The target is a Myb/SANT-like domain-containing protein from Lactuca virosa.

Target sequence: MDSNTERRLPLWDTPTHMVFVELCLNEARLGNKPGSHFNKAGYDNLINNMKEQTGKTLNHKQIKIDWESMKRDWRLFDRLMRLESGIGWDPVNKSIVASSEWWDEKIKVDKDYDKFRGKNLEMYQTHYVALFRDYVTVGDIS

Starting binder sequence: DRGLDKMIESIQEMIQALKAAIRRYLNRADRVQRYLDRHADDGGSSAVERAGAELDALEDILEFLLFLLDQADDALDAAEAAQQ

In silico complex, binder last:
């Protein structure tokens, strides 16, 4: 009866998804994501740790599906932050500050932009940056 | 450039179509998964076996559609960069 989740296969809810994101970052830090995809050890660890921490039994396909969805979410966030004028950033709430008209315009282009509206976006600035900016290392400060 | 604008519009339309298809398959996969969860003790029935095969096929379709969406997003990024 929970109708507010759209990408629940293989993950069910927002807290479960946040566990997955944390585990993905841990695997990347361990060197198990050499490019844009996890290696075998990374996938195996993700499967095992998701079962241990959430009780969900997942397979490689289900992990990859959620990973690709995260990759798209990152692209949309990164596009907003790089290409937009007329927006600000609220450092306390970790959210984008923009007018209703600005949001309405973006949502007409792609409805998925609505997921950022009024939301805490800290995970995108931390975990997603580390996962998806493929040239980014701990030394890229500029 | 009118050609680049038309290309961007075509890619955006493709992205929307892919997203709609992905949403439909995710919803269908979710329903099949819920059926399998309710019938976890009925292993060996032909209905449960067919549902398992359907879920596997839906996951393959979703993986492919997400790959296509990633390719379309790459193409959109490249086209927008060319407009500079």
């Amino acid at each position: 009866m929970d109708s507010n989740t759209e990408r629940r296969l293989p993950l069910w809810d927002t807290p479960t998804h946040m566990v997955f994101v944390e585990l993905c970052l841990n695997e990347a830090r361990l060197g198990n994501k050499p490019g844009s995809h996890f290696n075998k050890a990374g996938y195996d660890n993700l499967i095992n740790n998701m079962k241990e921490q959430t009780g969900k039994t997942l397979n490689h396909k289900q992990i990859k599906i959620d990973w690709e969805s995260m990759k798209r979410d990152w692209r949309l966030f990164d596009r907003l932050m790089r290409l937009e004028s007329g927006i600000g950033w609220d450092p306390v709430n970790k959210s984008i500050v923009a007018s209703s008209e600005w949001w309405d315009e973006k949502i007409k282009v792609d409805k998925d932009y609505d997921k950022f509206r009024g939301k805490n976006l800290e995970m995108y600035q931390t975990h997603y940056v580390a996962l998806f900016r493929d040239y980014v290392t701990v030394g890229d400060i500029s | 450039d009118r050609g680049l604008d038309k290309m961007i519009e075509s890619i955006q339309e493709m992205i929307q179509a892919l997203k709609a298809a992905i949403r439909r398959y995710l919803n269908r996969a979710d329903r099949v998964q819920r059926y399998l969860d309710r019938h976890a003790d009925d292993g060996g029935s032909s209905a449960v076996e067919r549902a398992g095969a359907e879920l596997d096929a839906l996951e393959d379709i979703l993986e492919f559609l997400l790959f296509l969406l990633d390719q379309a997003d790459d193409a959109l990024d490249a086209a927008e960069a060319a407009q500079q």

All structures and binding effects described here are computer predictions, not measurements.

## Trial 1: positions 33 and 70

With Gln33→His + Asp70→Glu in the binder, computed binding goes down sharply, and the starting design remains the baseline. Gln33 only grazes target Gln62, while Asp70 forms salt bridges with target Lys71 and Arg75. The variant cannot be placed reliably. A longer acid may worsen repulsion from nearby target Glu68, but neither replacement is tested alone.

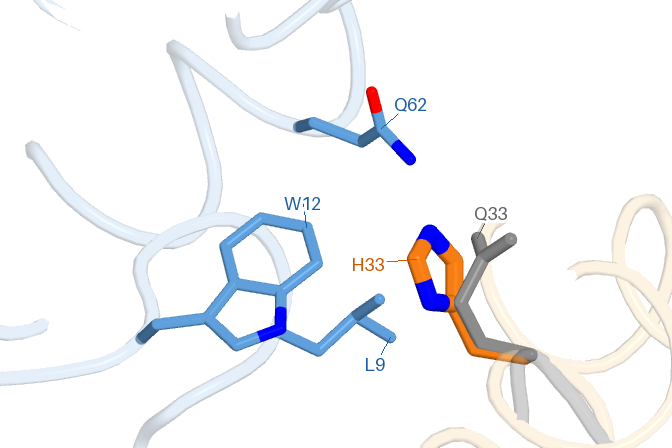
Gln33→His overlaid on the earlier pose near target Leu9, Trp12 and Gln62, with the old side chain gray, the new one orange and target residues blue. The close-ups each come from a single predicted structure, whose polar contacts are dashed; the description keeps to bonds found in a majority of the models.

## Trial 2: position 66

Leu66→Phe increases predicted affinity and becomes the baseline. On the binder's second helix, leucine lies against target Ile65 and Glu68, whereas phenylalanine meets Glu68 and Ser69. The broad ring probably covers this stretch of target helix more fully.

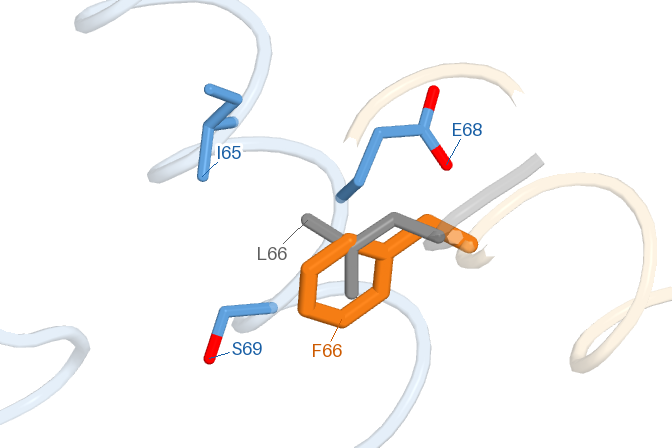
Leu66→Phe with target Ile65, Glu68 and Ser69.

## Trial 3: positions 34 and 69

Arg34→Tyr + Leu69→Glu ranks far lower and is dropped. Binder Arg34 has no consistent partner, while Leu69 rests against target Arg72. Glutamate might seem a natural match for arginine, yet no dependable binding mode emerges. Position 69 may need nonpolar contact with the arginine's hydrocarbon stem, though the tyrosine could also contribute to the loss.

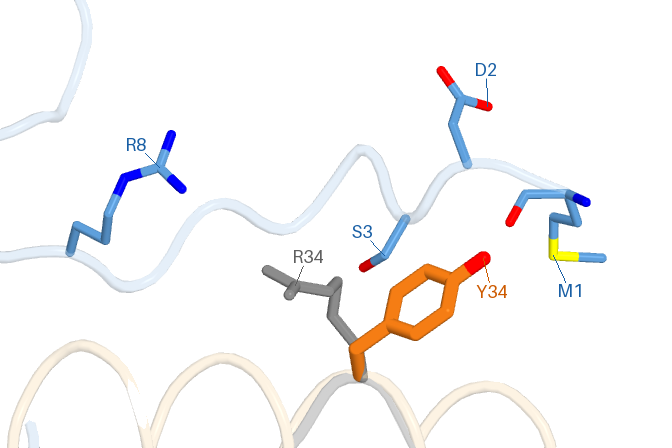
Arg34→Tyr overlaid on the earlier pose, with target Met1, Asp2, Ser3 and Arg8.

## Trial 4: positions 69 and 73

Leu69→Tyr + Asp73→Trp weakens the modelled interaction, so the baseline stands. Binder Leu69 touches target Arg72, and binder Asp73 pairs with target Arg72 and Arg79 while lying against Arg75. The variant's placement is uncertain. Two bulky rings may crowd this arginine cluster while depriving it of a counter-charge.

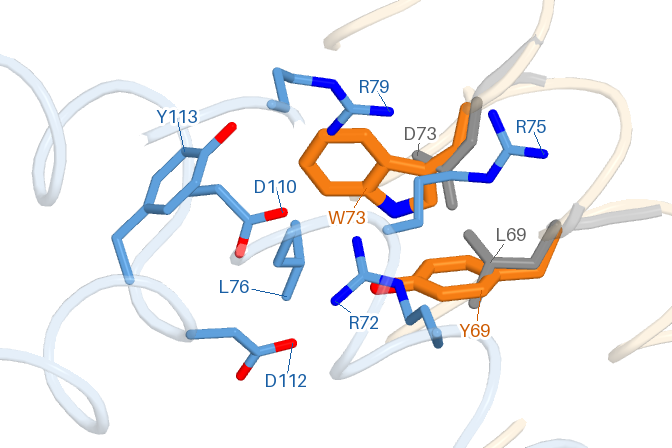
Leu69→Tyr + Asp73→Trp overlaid on the earlier pose, with target residues including Arg72, Arg75 and Arg79.

## Trial 5: positions 34, 66 and 74

Arg34→Gln + Phe66→Glu + Asp74→Trp is predicted to be very harmful and is not kept. Arg34 has no regular contact to lose, but the binder gives up its ring against target Glu68 and Ser69 and a salt bridge to target Arg75. The new acid at 66 might also repel Glu68, although there is no trustworthy structure to show it.

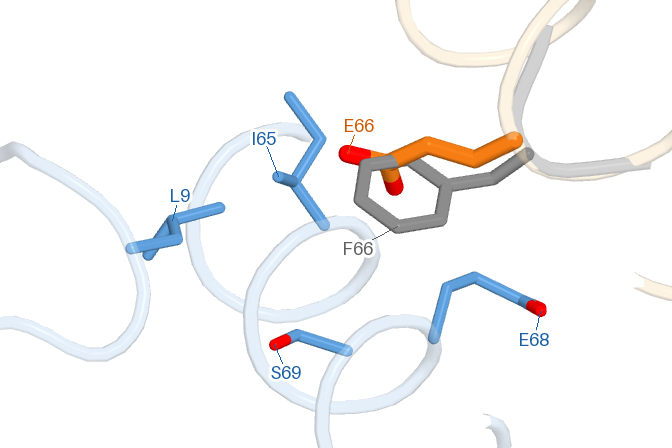
Phe66→Glu overlaid on the earlier pose, with target Leu9, Ile65, Glu68 and Ser69.

## Trial 6: positions 56, 73 and 80

Predicted affinity decreases steeply with Asp56→Ser + Asp73→Asn + Glu80→Lys, which is discarded. In the baseline, Asp56 pairs with target Lys61 and Asp73 with target Arg72 and Arg79, while Glu80 has no stable partner. Each replacement makes the binder less negative opposite a basic surface, which may be why the variant finds no clear placement.

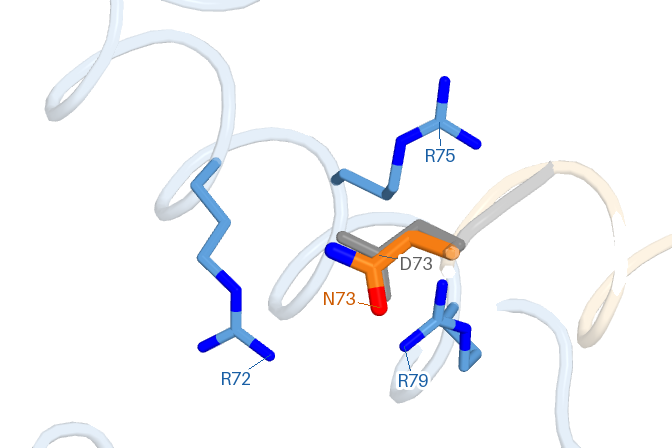
Asp73→Asn overlaid on the earlier pose, with target Arg72, Arg75 and Arg79.

## Trial 7: position 73

Asp73→His alone sends computed binding far down, leaving the baseline in place. Histidine is larger and mostly neutral, so it is unlikely to reproduce the salt bridges to target Arg72 and Arg79, and the complex becomes poorly defined. This isolates Asp73 as important and suggests that its loss contributes in trials 4 and 6.

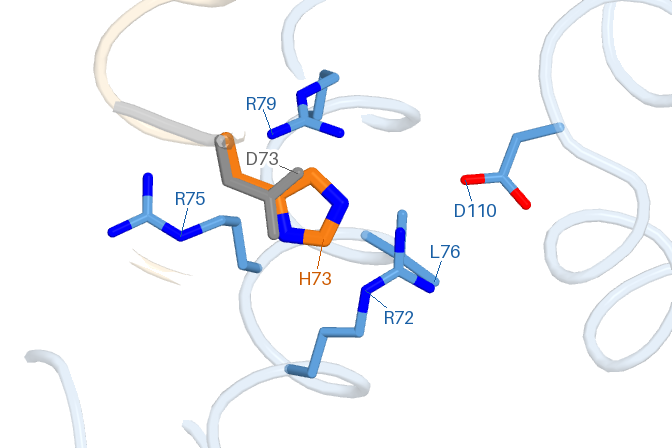
Asp73→His overlaid on the earlier pose, with target Arg72, Arg75, Leu76, Arg79 and Asp110.

## Trial 8: positions 19, 33 and 63

Lys19→Tyr + Gln33→Phe + Glu63→Pro ranks much lower and is set aside. The binder loses the groups that link Lys19 to target Asp110 and Asp112, Gln33 to target Gln62, and Glu63 to target Lys64. Proline may also distort the second helix. No reliable complex results, and these causes cannot be separated.

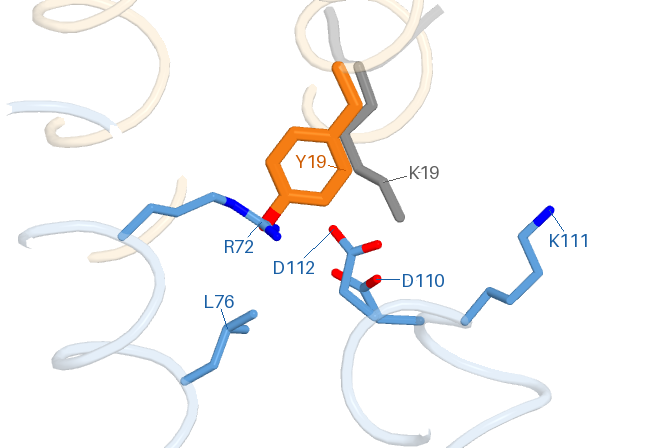
Lys19→Tyr overlaid on the earlier pose, with target residues including Arg72, Asp110 and Asp112.

## Trial 9: position 19

With Lys19→Arg, the modelled interaction gets stronger, giving a new baseline. This first-helix residue keeps its salt bridges to target Asp110 and Asp112. It now also lies against target Arg72, Leu76 and Asp112 and hydrogen bonds to the Arg72 backbone despite their like charges. Arginine's longer reach and additional donors plausibly help.

The binder shifts as well: its Arg23 gains a salt bridge to target Asp110, while its Asp70 and Asp73 lose theirs to target Arg75 and Arg72, respectively.

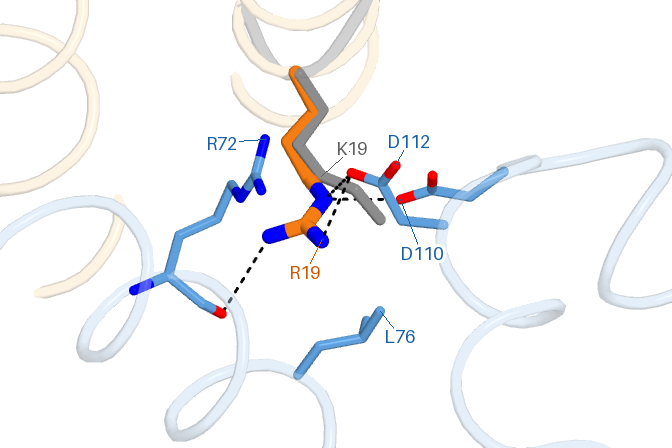
Lys19→Arg with target Arg72, Leu76, Asp110 and Asp112, the old binder overlaid on the new pose.

## Trial 10: positions 46, 69 and 74

Computed binding goes up with Ser46→Pro + Leu69→Met + Asp74→Thr, and all three carry forward. Position 46 has no lasting target contact before or after. Methionine preserves the contact with target Arg72 using a more flexible nonpolar chain, and threonine trades a salt bridge to target Arg75 for a hydrogen bond.

The binder moves again, bringing its Gln12 against target Val109 and letting its Gln16 hydrogen bond to target Asp110 and the Val109 backbone. Binder Arg19 loses its Leu76 contact and its backbone bond to Arg72, but escapes that residue's like charge. No single replacement can take the credit.

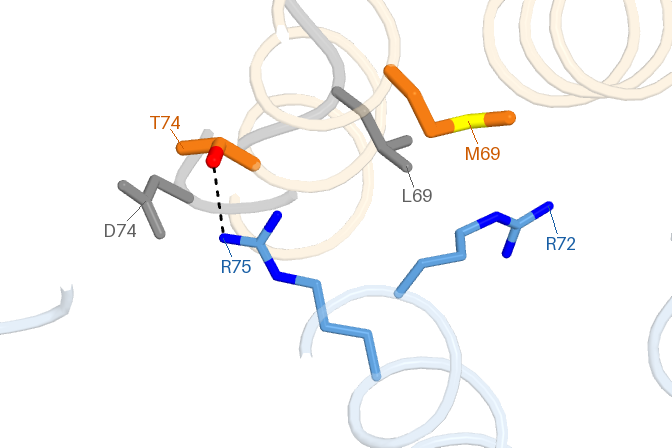
Leu69→Met + Asp74→Thr with target Arg72 and Arg75.

## Trial 11: position 23

Arg23→Asp is predicted to be harmful and is not adopted. The arginine only brushes target Asp112, but aspartate puts a like charge beside it. Binder Gln16 also loses hydrogen bonds to the backbone of target Val109 and Lys111, suggesting that repulsion loosens the first helix's hold in this arrangement.

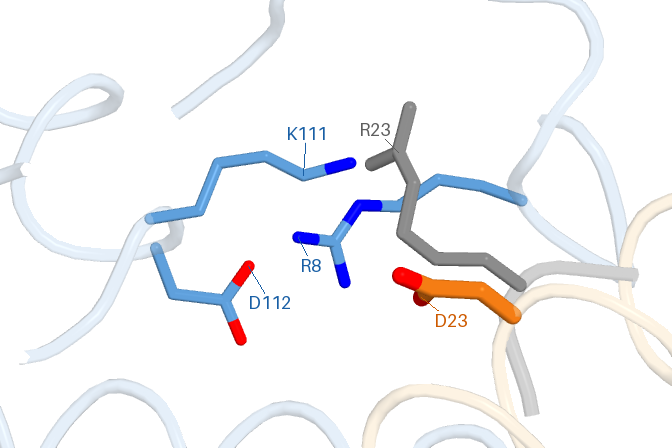
Arg23→Asp with target Arg8, Lys111 and Asp112.

## Trial 12: positions 12 and 26

Gln12→Glu + Leu26→Tyr greatly decreases predicted affinity, and the baseline is unchanged. Position 12 loses its contact with target Val109, while neither residue at 26 engages the target consistently. The binder shifts, breaking the bond from its Gln16 to the target Lys111 backbone and the salt bridge from its Glu63 to target Lys64. The contacts point toward position 12 without proving it responsible.

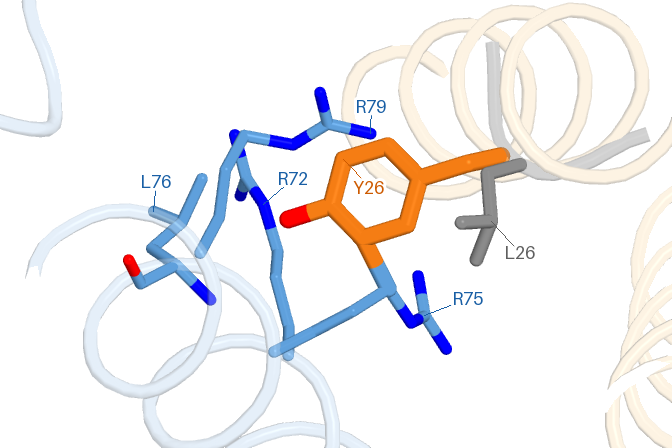
Leu26→Tyr with target Arg72, Arg75, Leu76 and Arg79, the old binder overlaid on the new pose.

## Trial 13: position 78

Ala78→Arg is predicted to be harmless, but brings no gain and is not kept. Alanine has no regular partner, and arginine merely skims target Val138. Binder Arg19 also comes near the like charge of target Lys111. Position 78 appears peripheral.

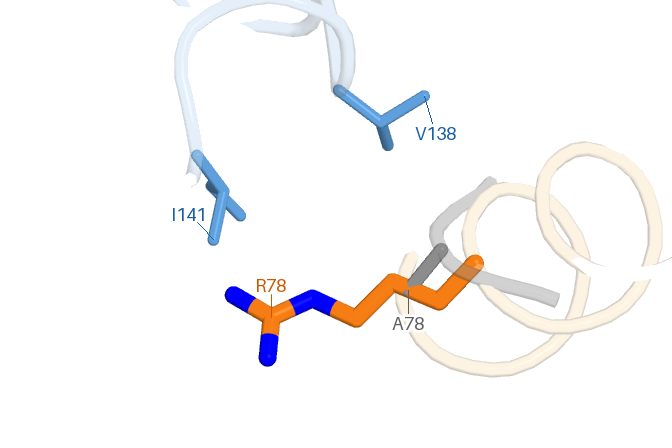
Ala78→Arg with target Val138 and Ile141.

## Trial 14: position 12

With Gln12→Glu alone, the modelled interaction gets much weaker, so glutamine stays. It sits against target Val109, whereas the glutamate variant has no dependable placement. The two side chains are similar in shape, which implicates charge, perhaps through nearby target Asp110. On this baseline, the replacement suffices for a loss like that in trial 12.

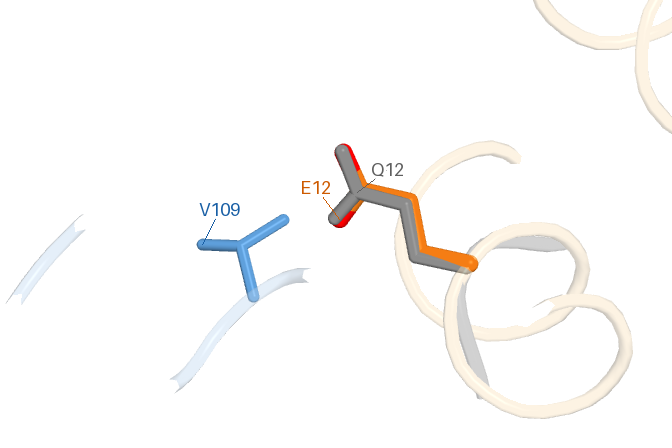
Gln12→Glu overlaid on the earlier pose, with target Val109.

## Trial 15: positions 2 and 63

Arg2→Glu + Glu63→Ile ranks higher and becomes the baseline. Neither residue at position 2 holds a target contact. Glu63 touches and pairs with target Lys64, whereas isoleucine nestles among target Lys61, Lys64 and Ile65. Binder Asp77 also gains a salt bridge to target Arg82. Lysine stems offer nonpolar surface, so better packing at 63 is a plausible cause, though it is not isolated.

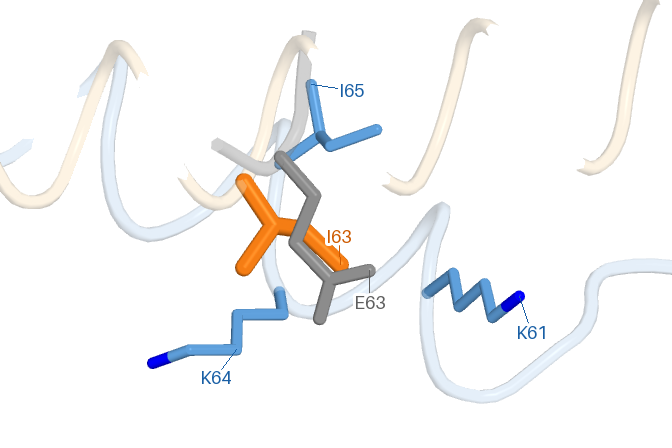
Glu63→Ile with target Lys61, Lys64 and Ile65.

## Trial 16: position 12

On the new baseline, Gln12→Glu leaves computed binding about level and is not retained. Glutamate now keeps the contact that glutamine makes with target Val109, in contrast to trials 12 and 14. A better anchored second helix may make the charge tolerable, but the local contacts do not explain the difference.

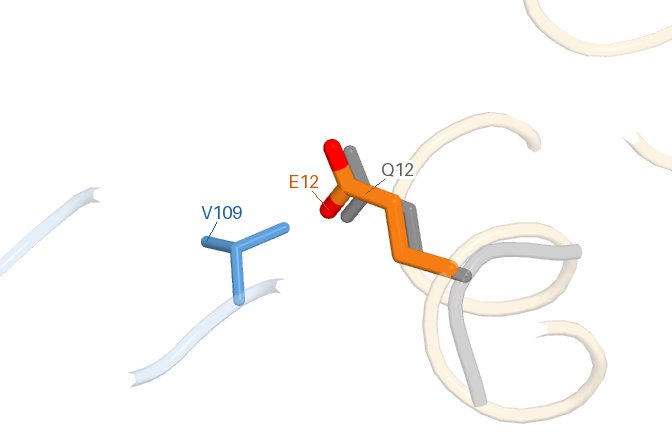
Gln12→Glu with target Val109.

## Trial 17: position 15

Ile15→Tyr causes a large decrease in predicted affinity and is rejected. Isoleucine makes only glancing contact with target Arg72 and Asp110, and tyrosine finds no lasting partner. The binder shifts, losing contacts from its Gln12 to target Val109 and from its Gln16 and Arg19 to target Lys111. New salt bridges from binder Arg23, Asp70 and Asp73 do not compensate. The ring may be too large for the original arrangement.

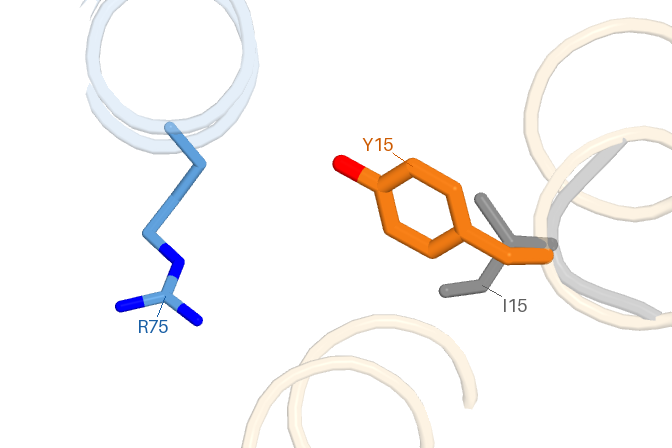
Ile15→Tyr with target Arg75, the old binder overlaid on the new pose.

## Trial 18: position 23

Arg23→Asp ranks about the same as the current baseline, which stays. Here arginine grazes target Thr5 and aspartate rests against target Arg8, while binder Arg19 loses its salt bridge to target Asp112. Unlike in trial 11, the new acid has a basic neighbour, which may explain the tolerance.

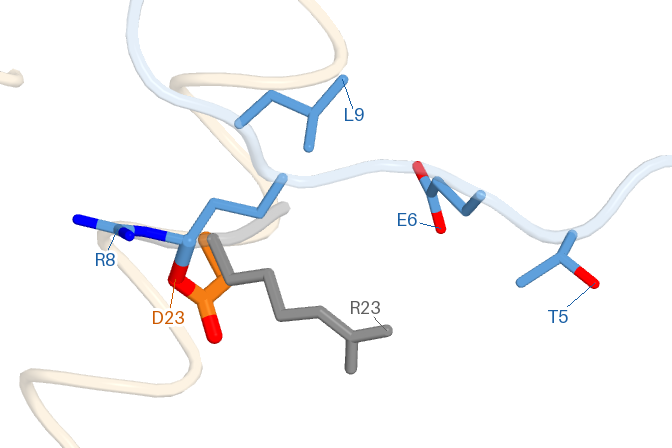
Arg23→Asp with target Thr5, Glu6, Arg8 and Leu9.

## Trial 19: position 26

Leu26→Tyr leaves predicted affinity essentially unchanged and is not carried forward. Leucine lightly touches target Leu9 and Ile65, while tyrosine lies along target Leu9, Pro10 and Leu11. Added contact with this N-terminal stretch appears to bring no net benefit.

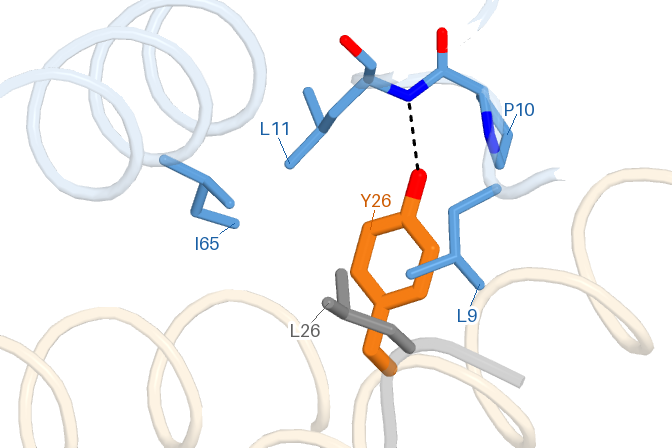
Leu26→Tyr with target Leu9, Pro10, Leu11 and Ile65.

## The resulting design

The best design is the baseline from trial 15, which ranks far higher than the start and has a confidently predicted interface. It carries Arg2→Glu + Lys19→Arg + Ser46→Pro + Glu63→Ile + Leu66→Phe + Leu69→Met + Asp74→Thr.

Final binder sequence: DEGLDKMIESIQEMIQALRAAIRRYLNRADRVQRYLDRHADDGGSPAVERAGAELDALEDILIFLFFLMDQADTALDAAEAAQQ

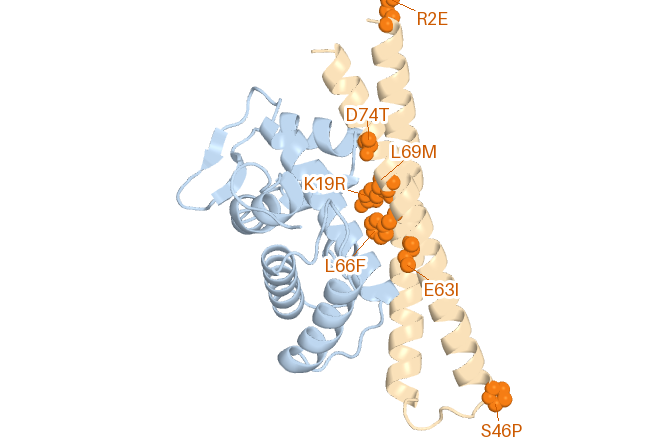
The final complex, with the target pale blue, the binder pale orange and side chains that differ from the start as orange spheres.

## What the predictions favor

The predictions favor a second helix with a nonpolar centre flanked by acids. Binder Leu62, Ile63, Phe66 and Met69 cover the target helix from Lys61 to Arg72, with phenylalanine preferred over leucine at 66. At one end, binder Asp56 and Asp60 pair with target Lys61, and binder Glu59 hydrogen bonds to target Asn59. At the other, binder Asp70, Asp73, Asp77 and Glu80 meet the target's cluster of Arg72, Arg75, Arg79 and Arg82, joined by a hydrogen bond from binder Thr74.

On the first helix, they favor arginine at 19, paired with target Asp112, and neutral glutamines at 12 and 16 along target Val109 to Lys111. Of the retained replacements, only Phe66 and Arg19 are individually shown to raise computed binding.

The clearest things to avoid are losing the acid at 73 and putting a bulky ring at 15. Acids at 66 or 69 and proline at 63 are also suspect, though tested only in combinations. Acids at 12 and 23 are predicted to be harmful or at best neutral, depending on the rest of the binder.